# Editing a nanobody against a CUB domain-containing protein

How can a binder hold a surface where charged and oily side chains sit side by side? This site, on a CUB domain-containing protein from Panpulmonata, mixes both across strands and loops. Covering oily groups is generally favorable, but polar groups that lose their water need new partners.

Target sequence: MSCTDLWPIALSVFIIVSSPVFCKGKTNGRVIQTLEDEIGAENFTYYKLHRSGALRLELKSLLGDVDIYVSTEVQHPDYSNYDLKSETCGLDVIQIPSTMSRPVYIALFGHPNYLLSKYRLSTLEVEEPALDDYEILVDKYE

Starting nanobody sequence: EVQLVESGGGLVQAGGSLRLSCVASGITISDESFAWYRQPPGNERDWVATIGRRRPFYADSVKGRFTVSRDNAKNTLYLQMNSLEPEDTATYYCWDTSTNIWGQGTLVTVSS

Here is the predicted structure of the unmutated complex.
């Protein structure tokens, strides 16, 4: 089973089953920012998350496979230096509680088995929505 | 093969406490990030807590009441749940973020 099939199948089945009968908890997962980019094998791309409040990061591997590592203390997280990580196939999820300090440093890592990977990184608000949700919440940096 | 087995669920009165266990096999928990999720009856799974590499993180709804920990010698994760409320009624799952492996779940029922 390829990485792209494991996470989408499990999450899709769970989401589909939950979505039709979903109650209040899921309604607070509104998407407030989405970005897409490409990343080569074994390369890192870094983002900062500035917005406070409880958030969820969703990293969808559109092509290949991309992993995510986050930290509030390490500006360039990696597979050895992180607070939270997700290395699943297809869709990676990081839950960012309101008590986690900002900025949150985010590292995306292109899986070595894929010469090129393409991803979508979405930031979702998991509490009541803010009035001005259109501003950029995540900045790419070096 | 990687397996996660939850236990410790049961019926408890509001205000009571329970400790859930998640025994891992086929993977060493000391190097991993694990999460607890819960699925209330008729609803989708909600995130509860994550035991990160350096420190734990909690959903706002459980902060101060729930505590995650690990025992590396027993390859076991724990969720200590205090001051339980009826809203905490759910099937609780542990989940490994690297392998996308879920346990079978353990039911917690909190009666008023």
């Amino acid at each position: 089973m390829s990485c792209t099939d494991l996470w989408p199948i499990a999450l899709s089945v769970f989401i589909i089953v939950s979505s039709p009968v979903f109650c209040k908890g899921k309604t607070n997962g509104r998407v407030i920012q989405t970005l897409e980019d490409e990343i080569g094998a074994e390369n890192f791309t870094y983002y900062k998350l500035h917005r406070s409040g409880a958030l969820r990061l969703e990293l969808k591997s559109l092509l290949g496979d991309v992993d995510i590592y986050v930290s509030t203390e390490v500006q360039h997280p990696d597979y050895s230096n992180y607070d939270l990580k997700s290395e699943t196939c297809g869709l990676d999820v990081i839950q960012i509680p309101s008590t986690m300090s900002r900025p949150v440093y985010i590292a995306l890592f292109g899986h070595p088995n894929y010469l090129l990977s393409k991803y979508r990184l979405s930031t979702l608000e998991v509490e009541e929505p803010a009035l001005d949700d259109y501003e950029i919440l995540v900045d790419k940096y070096e | 093969e990687v397996q996660l087995v939850e236990s410790g669920g049961g019926l408890v009165q509001a205000g009571g406490s329970l400790r859930l266990s998640c025994v891992a096999s086929g993977i060493t928990i000391s190097d991993e990030s694990f999460a607890w999720y819960r699925q209330p009856p008729g609803n989708e799974r909600d995130w509860v807590a994550t035991i990160g590499r350096r420190r734990p993180f909690y959903a706002d709804s459980v902060k101060g009441r729930f505590t995650v920990s690990r025992d590396n010698a027993k390859n076991t994760l724990y969720l200590q749940m205090n001051s339980l409320e009826p809203e905490d009624t759910a099937t609780y799952y542990c989940w490994d973020t690297s392998t996308n492996i879920w346990g079978q779940g353990t039911l917690v029922t909190v009666s008023s």

All structures and binding outcomes here are computed, and none has been checked by experiment. Numbering runs sequentially along each chain and follows no antibody scheme.

The nanobody starts with all three binding loops, CDR1 to CDR3, touching the target. Each step edits the working design, the best binder so far.

## Step 1: Arg53Lys, Arg54His, Thr97Met

Would this variant be a stronger or a weaker candidate for binding the target?

Result: Stronger, the prediction suggests, and it becomes the working design.

In CDR3, binder Thr97 hydrogen-bonds to the backbone of target Lys85 and Glu87, whereas Met97 rests against the oily target Leu84 and Ile94. In CDR2, Lys53 keeps the arginine's contacts, while His54 trades a salt bridge with target Asp83 for a hydrogen bond to the backbone of target Tyr82. The pose shifts, bringing binder Ser33 into contact and breaking binder Glu32's salt bridge to target Lys85. Hydrophobic packing plausibly helps, though this step isolates no edit.

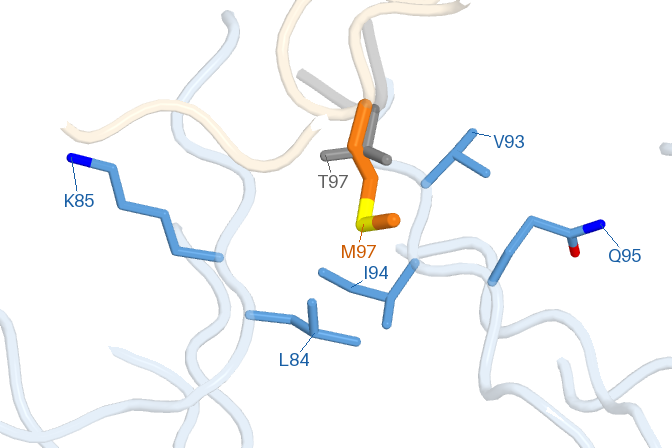
Thr97Met, with the old binder laid onto the new pose, shows the old side chain in gray, the new in orange and target residues including Leu84 and Ile94 in blue. In every panel, a dashed line is a polar contact in that particular model; the text counts only contacts that most of the models share.

## Step 2: Ser33Asp

True or false: the Ser33Asp variant binds less tightly than the working design.

Result: True, its predicted binding is far weaker, and the edit is dropped.

Ser33 in CDR1 lies against target Leu84 and hydrogen-bonds to the backbone of target Lys85. With aspartate, no reliable pose emerges. A charge probably fits poorly so close to leucine and backbone.

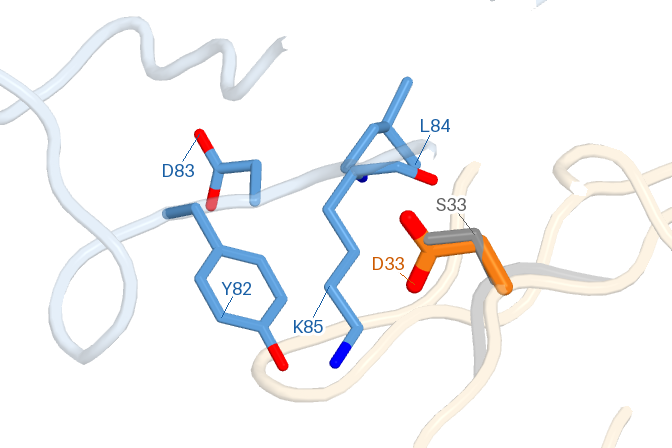
Ser33Asp is overlaid on the earlier pose beside target Asp83, Leu84 and Lys85.

## Step 3: Met97Asn, Ser98Leu

If this variant were made, would it lose grip on the target?

Result: Yes, its grip is expected to loosen greatly, so neither edit stays.

Asparagine puts a polar amide where binder Met97 covers target Leu84 and Ile94. Leucine removes the hydroxyl through which binder Ser98 bonds to the backbone of target Lys85. Either loss might explain why the variant cannot be placed confidently.

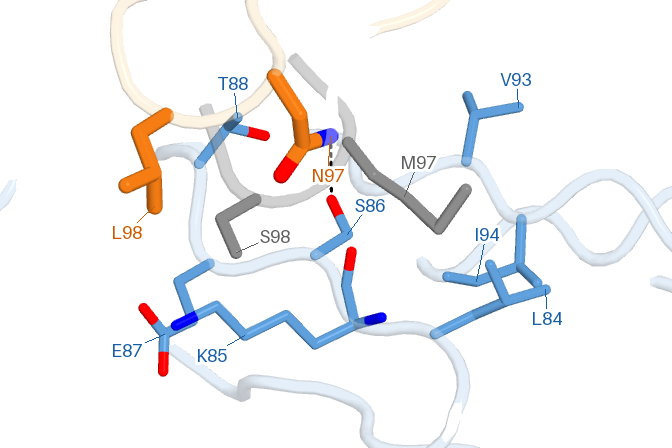
Met97Asn and Ser98Leu appear with target Leu84, Lys85 and Ile94.

## Step 4: Pro56Ile, Met97Thr, Ser98Asp

Do these edits make a stronger or a weaker candidate?

Result: Much weaker, by prediction, and the working design stands.

Pro56 in CDR2 has no steady contact, though its ring may shape the loop. The CDR3 edits shorten the side chain that reaches target Ile94 and put an acid near target Glu87. The pose becomes uncertain, and all three could contribute.

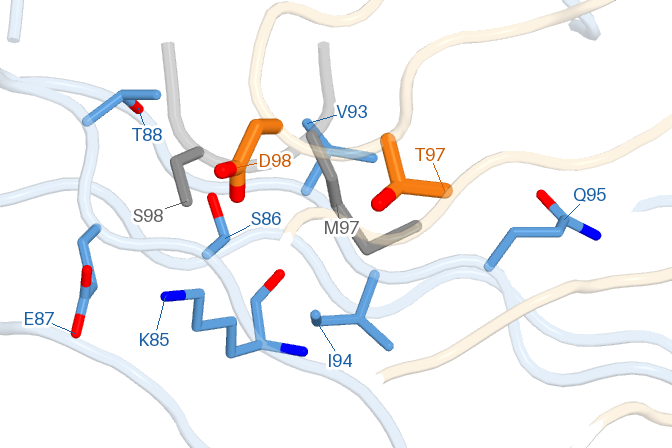
Met97Thr and Ser98Asp appear with target Lys85, Glu87 and Ile94.

## Step 5: Thr50Phe, Gly52Trp

True or false: this pair weakens binding.

Result: True, computed binding falls sharply, and both edits are discarded.

In CDR2, Thr50 only grazes target Leu84 and Pro97, as Gly52 does target Asp83 and Leu84. Light contact need not mean spare room. Two aromatic rings may crowd the interface, and no dependable pose is found.

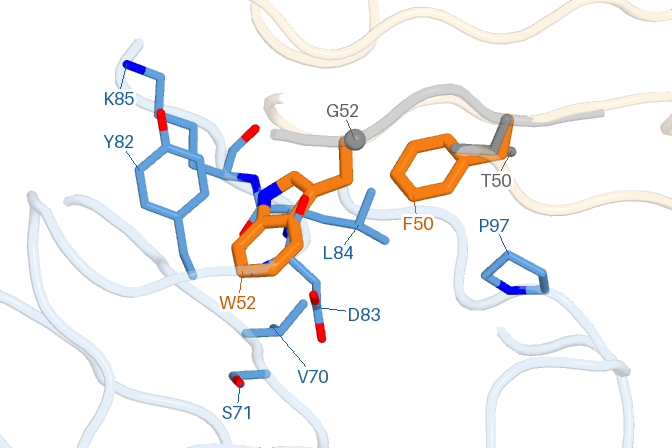
Thr50Phe and Gly52Trp are overlaid on the earlier pose near target Asp83, Leu84 and Pro97.

## Step 6: Asp31Gly, Ser98Ala

Would the nanobody lose grip with these edits?

Result: Yes, its modelled grip loosens, and the pair is set aside.

Asp31 in CDR1 bonds to target Tyr82 through its backbone, which glycine retains but makes more flexible. Alanine cannot supply binder Ser98's side-chain bond to target Lys85. Either effect could matter, but the variant's placement is too uncertain to tell.

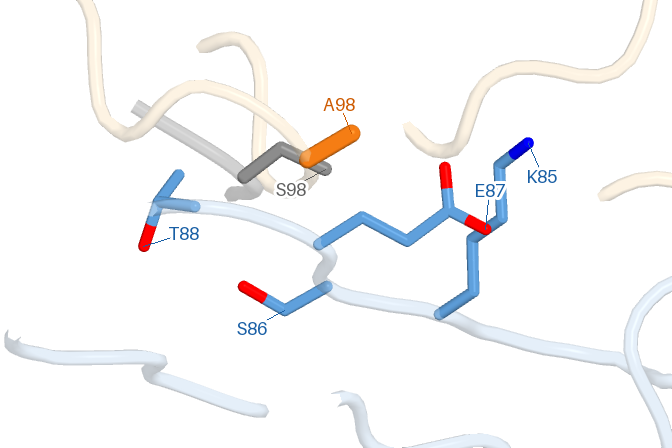
Ser98Ala appears with target Lys85 through Thr88.

## Step 7: Ser33Gly, Arg55Leu

Is this variant a stronger or a weaker candidate?

Result: Far weaker, the model suggests, so nothing carries forward.

Arg55 in CDR2 forms salt bridges with target Glu73 and Asp83 and a hydrogen bond with target Thr72. Leucine can make none of these, while glycine removes binder Ser33's side chain from beside target Leu84. No convincing pose remains, perhaps because both anchors go together.

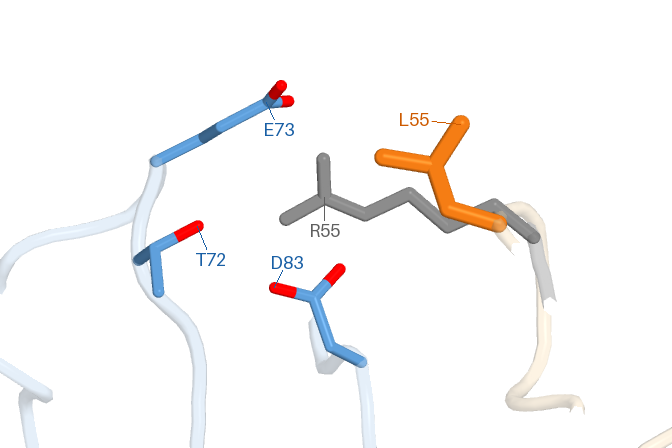
Arg55Leu appears with target Thr72, Glu73 and Asp83.

## Step 8: Asp31Thr, Thr50Phe

True or false: this variant holds the target less tightly.

Result: True, and by a wide predicted margin, so it is dropped.

Threonine could in principle keep binder Asp31's backbone bond to target Tyr82. Suspicion therefore falls on the bulk of binder Phe50 near target Leu84 and Pro97. It again accompanies an unresolved pose, though it is not tested alone.

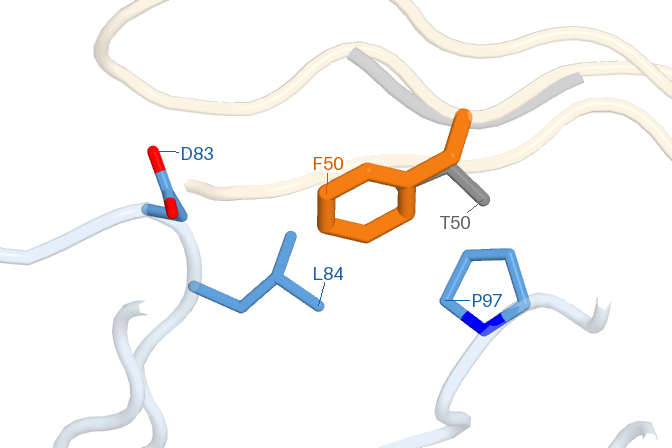
Thr50Phe is overlaid on the earlier pose beside target Asp83, Leu84 and Pro97.

## Step 9: Phe57Trp

If the Phe57Trp variant were made, would it lose grip?

Result: No, its grip is predicted to tighten, and the edit is kept.

Both rings at this CDR2 position lie against target Asp83, Pro97 and Met100, but the broader indole probably covers them better. The pose also shifts, and binder Ser98 gains a backbone hydrogen bond to target Ser86, so some benefit may arise at a distance.

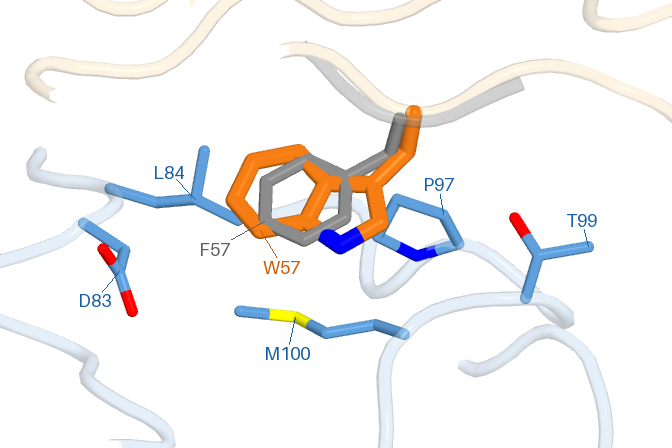
Phe57Trp appears with target Asp83, Pro97 and Met100.

## Step 10: Tyr58His, Ser98Leu

Would these edits give a stronger or a weaker candidate?

Result: Much weaker, as computed, and neither is adopted.

Tyr58 in CDR2 bonds to target Thr99 through its backbone, which histidine also offers. Leucine, however, removes binder Ser98's hydroxyl from the backbone of target Lys85. That seems the likelier cause, although no trustworthy pose confirms it.

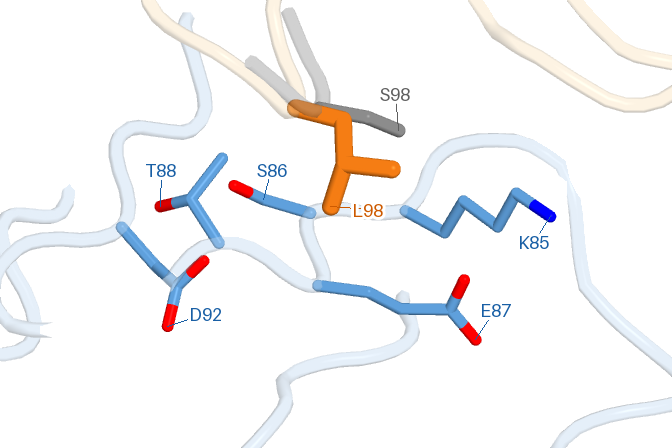
Ser98Leu is overlaid on the earlier pose beside target Lys85 through Thr88.

## Step 11: Asp31Tyr, Glu32Asp

True or false: this variant binds less tightly than the working design.

Result: False, it is predicted to bind more tightly, and both edits carry forward.

In CDR1, Tyr31 loses the backbone bond to target Tyr82. Binder Asp32 now touches and hydrogen-bonds to that tyrosine, where the longer glutamate had no steady partner. Binder Lys53 adds packing against target Asp83, and binder Ser98 leans on target Lys85 while switching a backbone bond from target Ser86 to Glu87. The shorter acid may fit better, but the pair shares the credit.

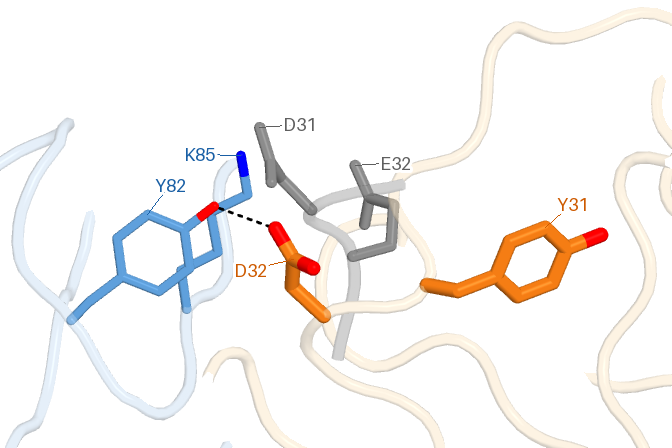
Asp31Tyr and Glu32Asp appear with target Tyr82 and Lys85.

## Step 12: Thr50Ser, Tyr58Ser

Would these two serines cost the nanobody grip?

Result: Yes, a great deal in the prediction, so the working design is unchanged.

By now binder Thr50 sits against target Pro97, while binder Tyr58 only brushes target Thr99. The serines remove a methyl group and a ring, possibly sacrificing packing or loop support, and the variant finds no clear pose.

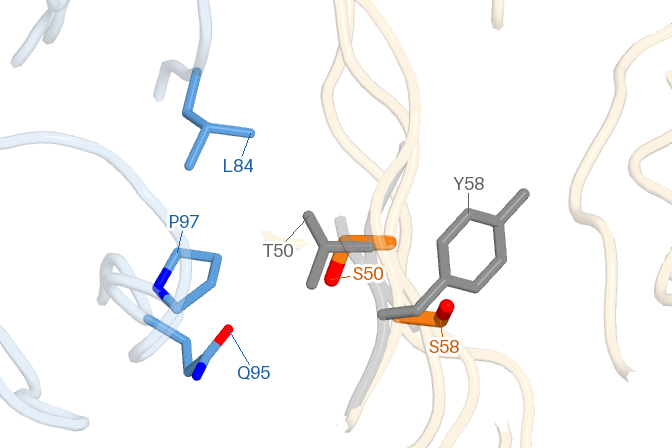
Thr50Ser and Tyr58Ser are overlaid on the earlier pose near target Leu84, Gln95 and Pro97.

## Step 13: Phe34Leu, Thr99Arg

Does this pair yield a stronger or a weaker candidate?

Result: Stronger, according to the model, and both edits stay.

Position 34 in CDR1 has no steady target contact before or after, and position 99 in CDR3 merely skims target Thr88 in both. Elsewhere, binder Tyr31 and Ser98 gain hydrogen bonds to target Tyr82 and Lys85 respectively, while binder Thr50, Lys53 and Met97 give up some contact. These mixed changes do not clearly explain the gain.

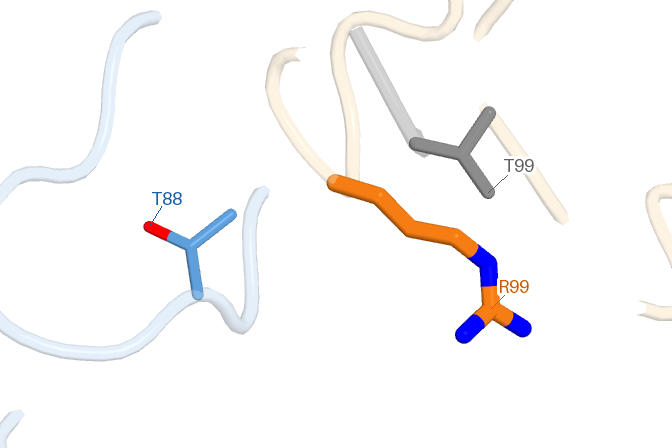
Thr99Arg appears with target Thr88.

## Step 14: Ser30Lys, Pro56Thr, Ser98Thr

True or false: these edits make binding less tight.

Result: False, computed binding is tighter, and this becomes the working design.

Binder positions 30 and 56 make no lasting contact either way. Binder Thr98 keeps serine's hydroxyl and its contacts with target Lys85 and Glu87, though the backbone bond to target Ser86 goes. No new contact accounts for the improvement, which might reflect loop shape.

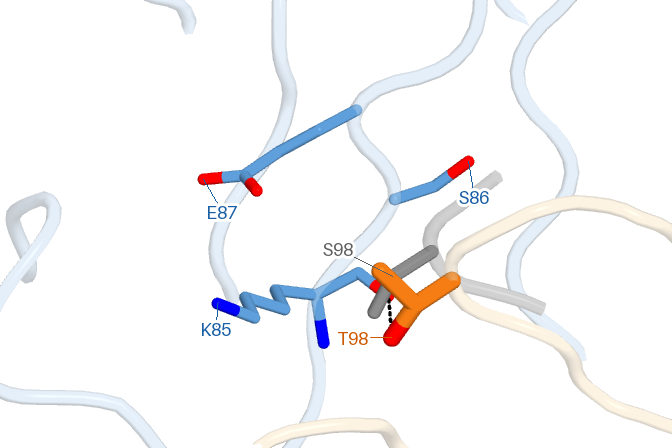
Ser98Thr appears with target Lys85, Ser86 and Glu87.

## Step 15: His54Tyr, Thr98Leu, Asn100Ile

If made, would this variant lose grip?

Result: Yes, its expected grip is far looser, and all three edits are dropped.

Binder His54 and Asn100 touch the target only lightly, whereas binder Thr98 bonds to the backbone of target Lys85 and Glu87. Leucine there again comes with an uncertain pose, which points to the lost hydroxyl or added bulk without proving either.

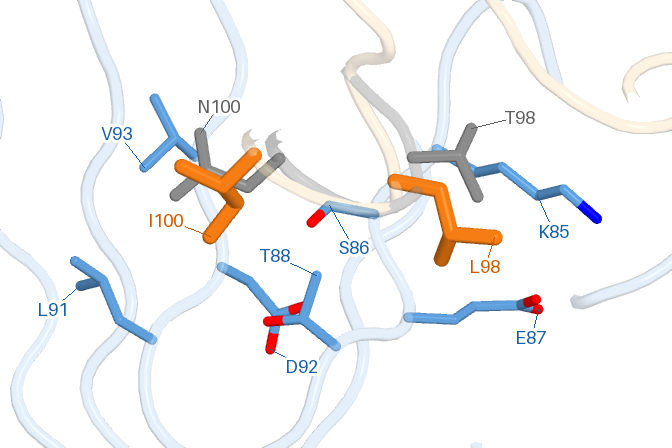
Thr98Leu and Asn100Ile are overlaid on the earlier pose near target Lys85, Glu87, Thr88 and Val93.

## Step 16: Tyr31Asp, Gly52Thr, Trp57Phe

Would this combination be a stronger or a weaker candidate?

Result: Far weaker, by prediction, and it is not kept.

Binder Tyr31 bonds to target Tyr82 through its backbone, as aspartate once did. Phenylalanine shrinks the ring covering target Asp83, Leu84, Pro97 and Met100, undoing step 9, and threonine may crowd target Asp83 and Leu84 where glycine fits. No reliable pose emerges, and the effects cannot be separated.

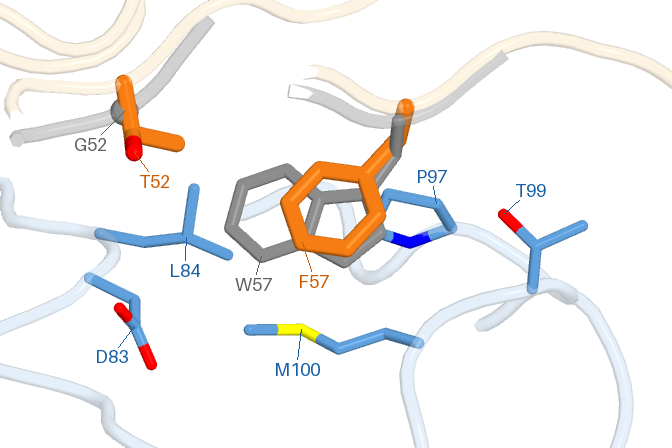
Trp57Phe and Gly52Thr appear with target Asp83, Leu84, Pro97 and Met100.

## Step 17: Met97Thr

True or false: the Met97Thr variant binds less tightly.

Result: True, predicted binding is far weaker, so methionine stays.

Binder Thr97 loses the packing against target Leu84 and Ile94 and only grazes target Lys85, Ser86 and Val93. A new hydrogen bond from binder Tyr37 to target Gln95 does not compensate. This lone edit shows that methionine matters in the model, probably for its long, oily reach.

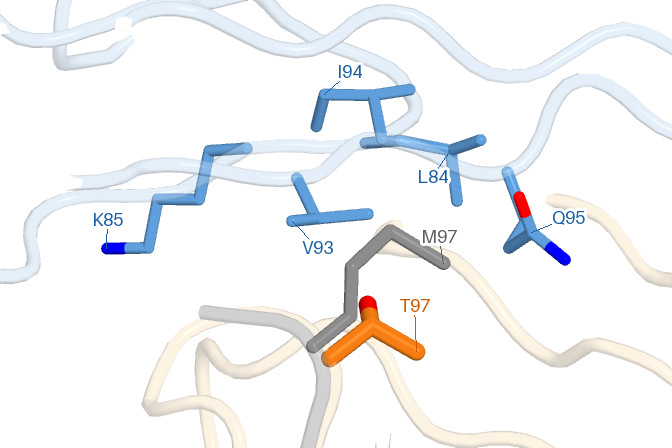
Met97Thr appears with target Leu84, Lys85, Val93 and Ile94.

## What this target wants

The best design comes from step 14 and combines the edits of steps 1, 9, 11, 13 and 14. It is predicted to bind far better than the start, with a confidently modelled interface.

Final sequence: EVQLVESGGGLVQAGGSLRLSCVASGITIKYDSLAWYRQPPGNERDWVATIGKHRTWYADSVKGRFTVSRDNAKNTLYLQMNSLEPEDTATYYCWDMTRNIWGQGTLVTVSS

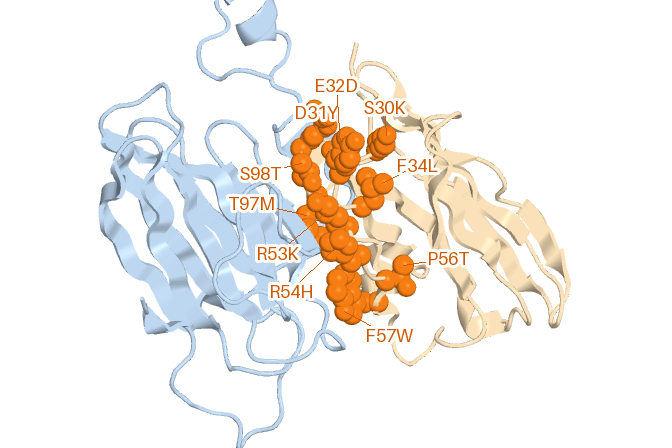
The final complex shows the target in pale blue, the binder in pale orange and side chains that differ from the start as orange spheres.

The predictions most clearly favor two hydrophobic binder residues, each supported by a single-edit comparison: a long Met97 against target Leu84 and Ile94, and a broad Trp57 over target Leu84, Pro97 and Met100.

Around them, they favor small hydroxyl side chains at binder positions 33 and 98, both bonding to the backbone of target Lys85. The best model also places binder Lys53 along target Ser80, Tyr82 and Asp83, and pairs a positive binder Arg55 with target Glu73.

They disfavor aspartate at binder position 33 and short polar residues at 97. Less certainly, because these edits come in combinations, they favor keeping binder Thr50, Gly52 and Arg55, and avoiding leucine, alanine or aspartate at binder position 98.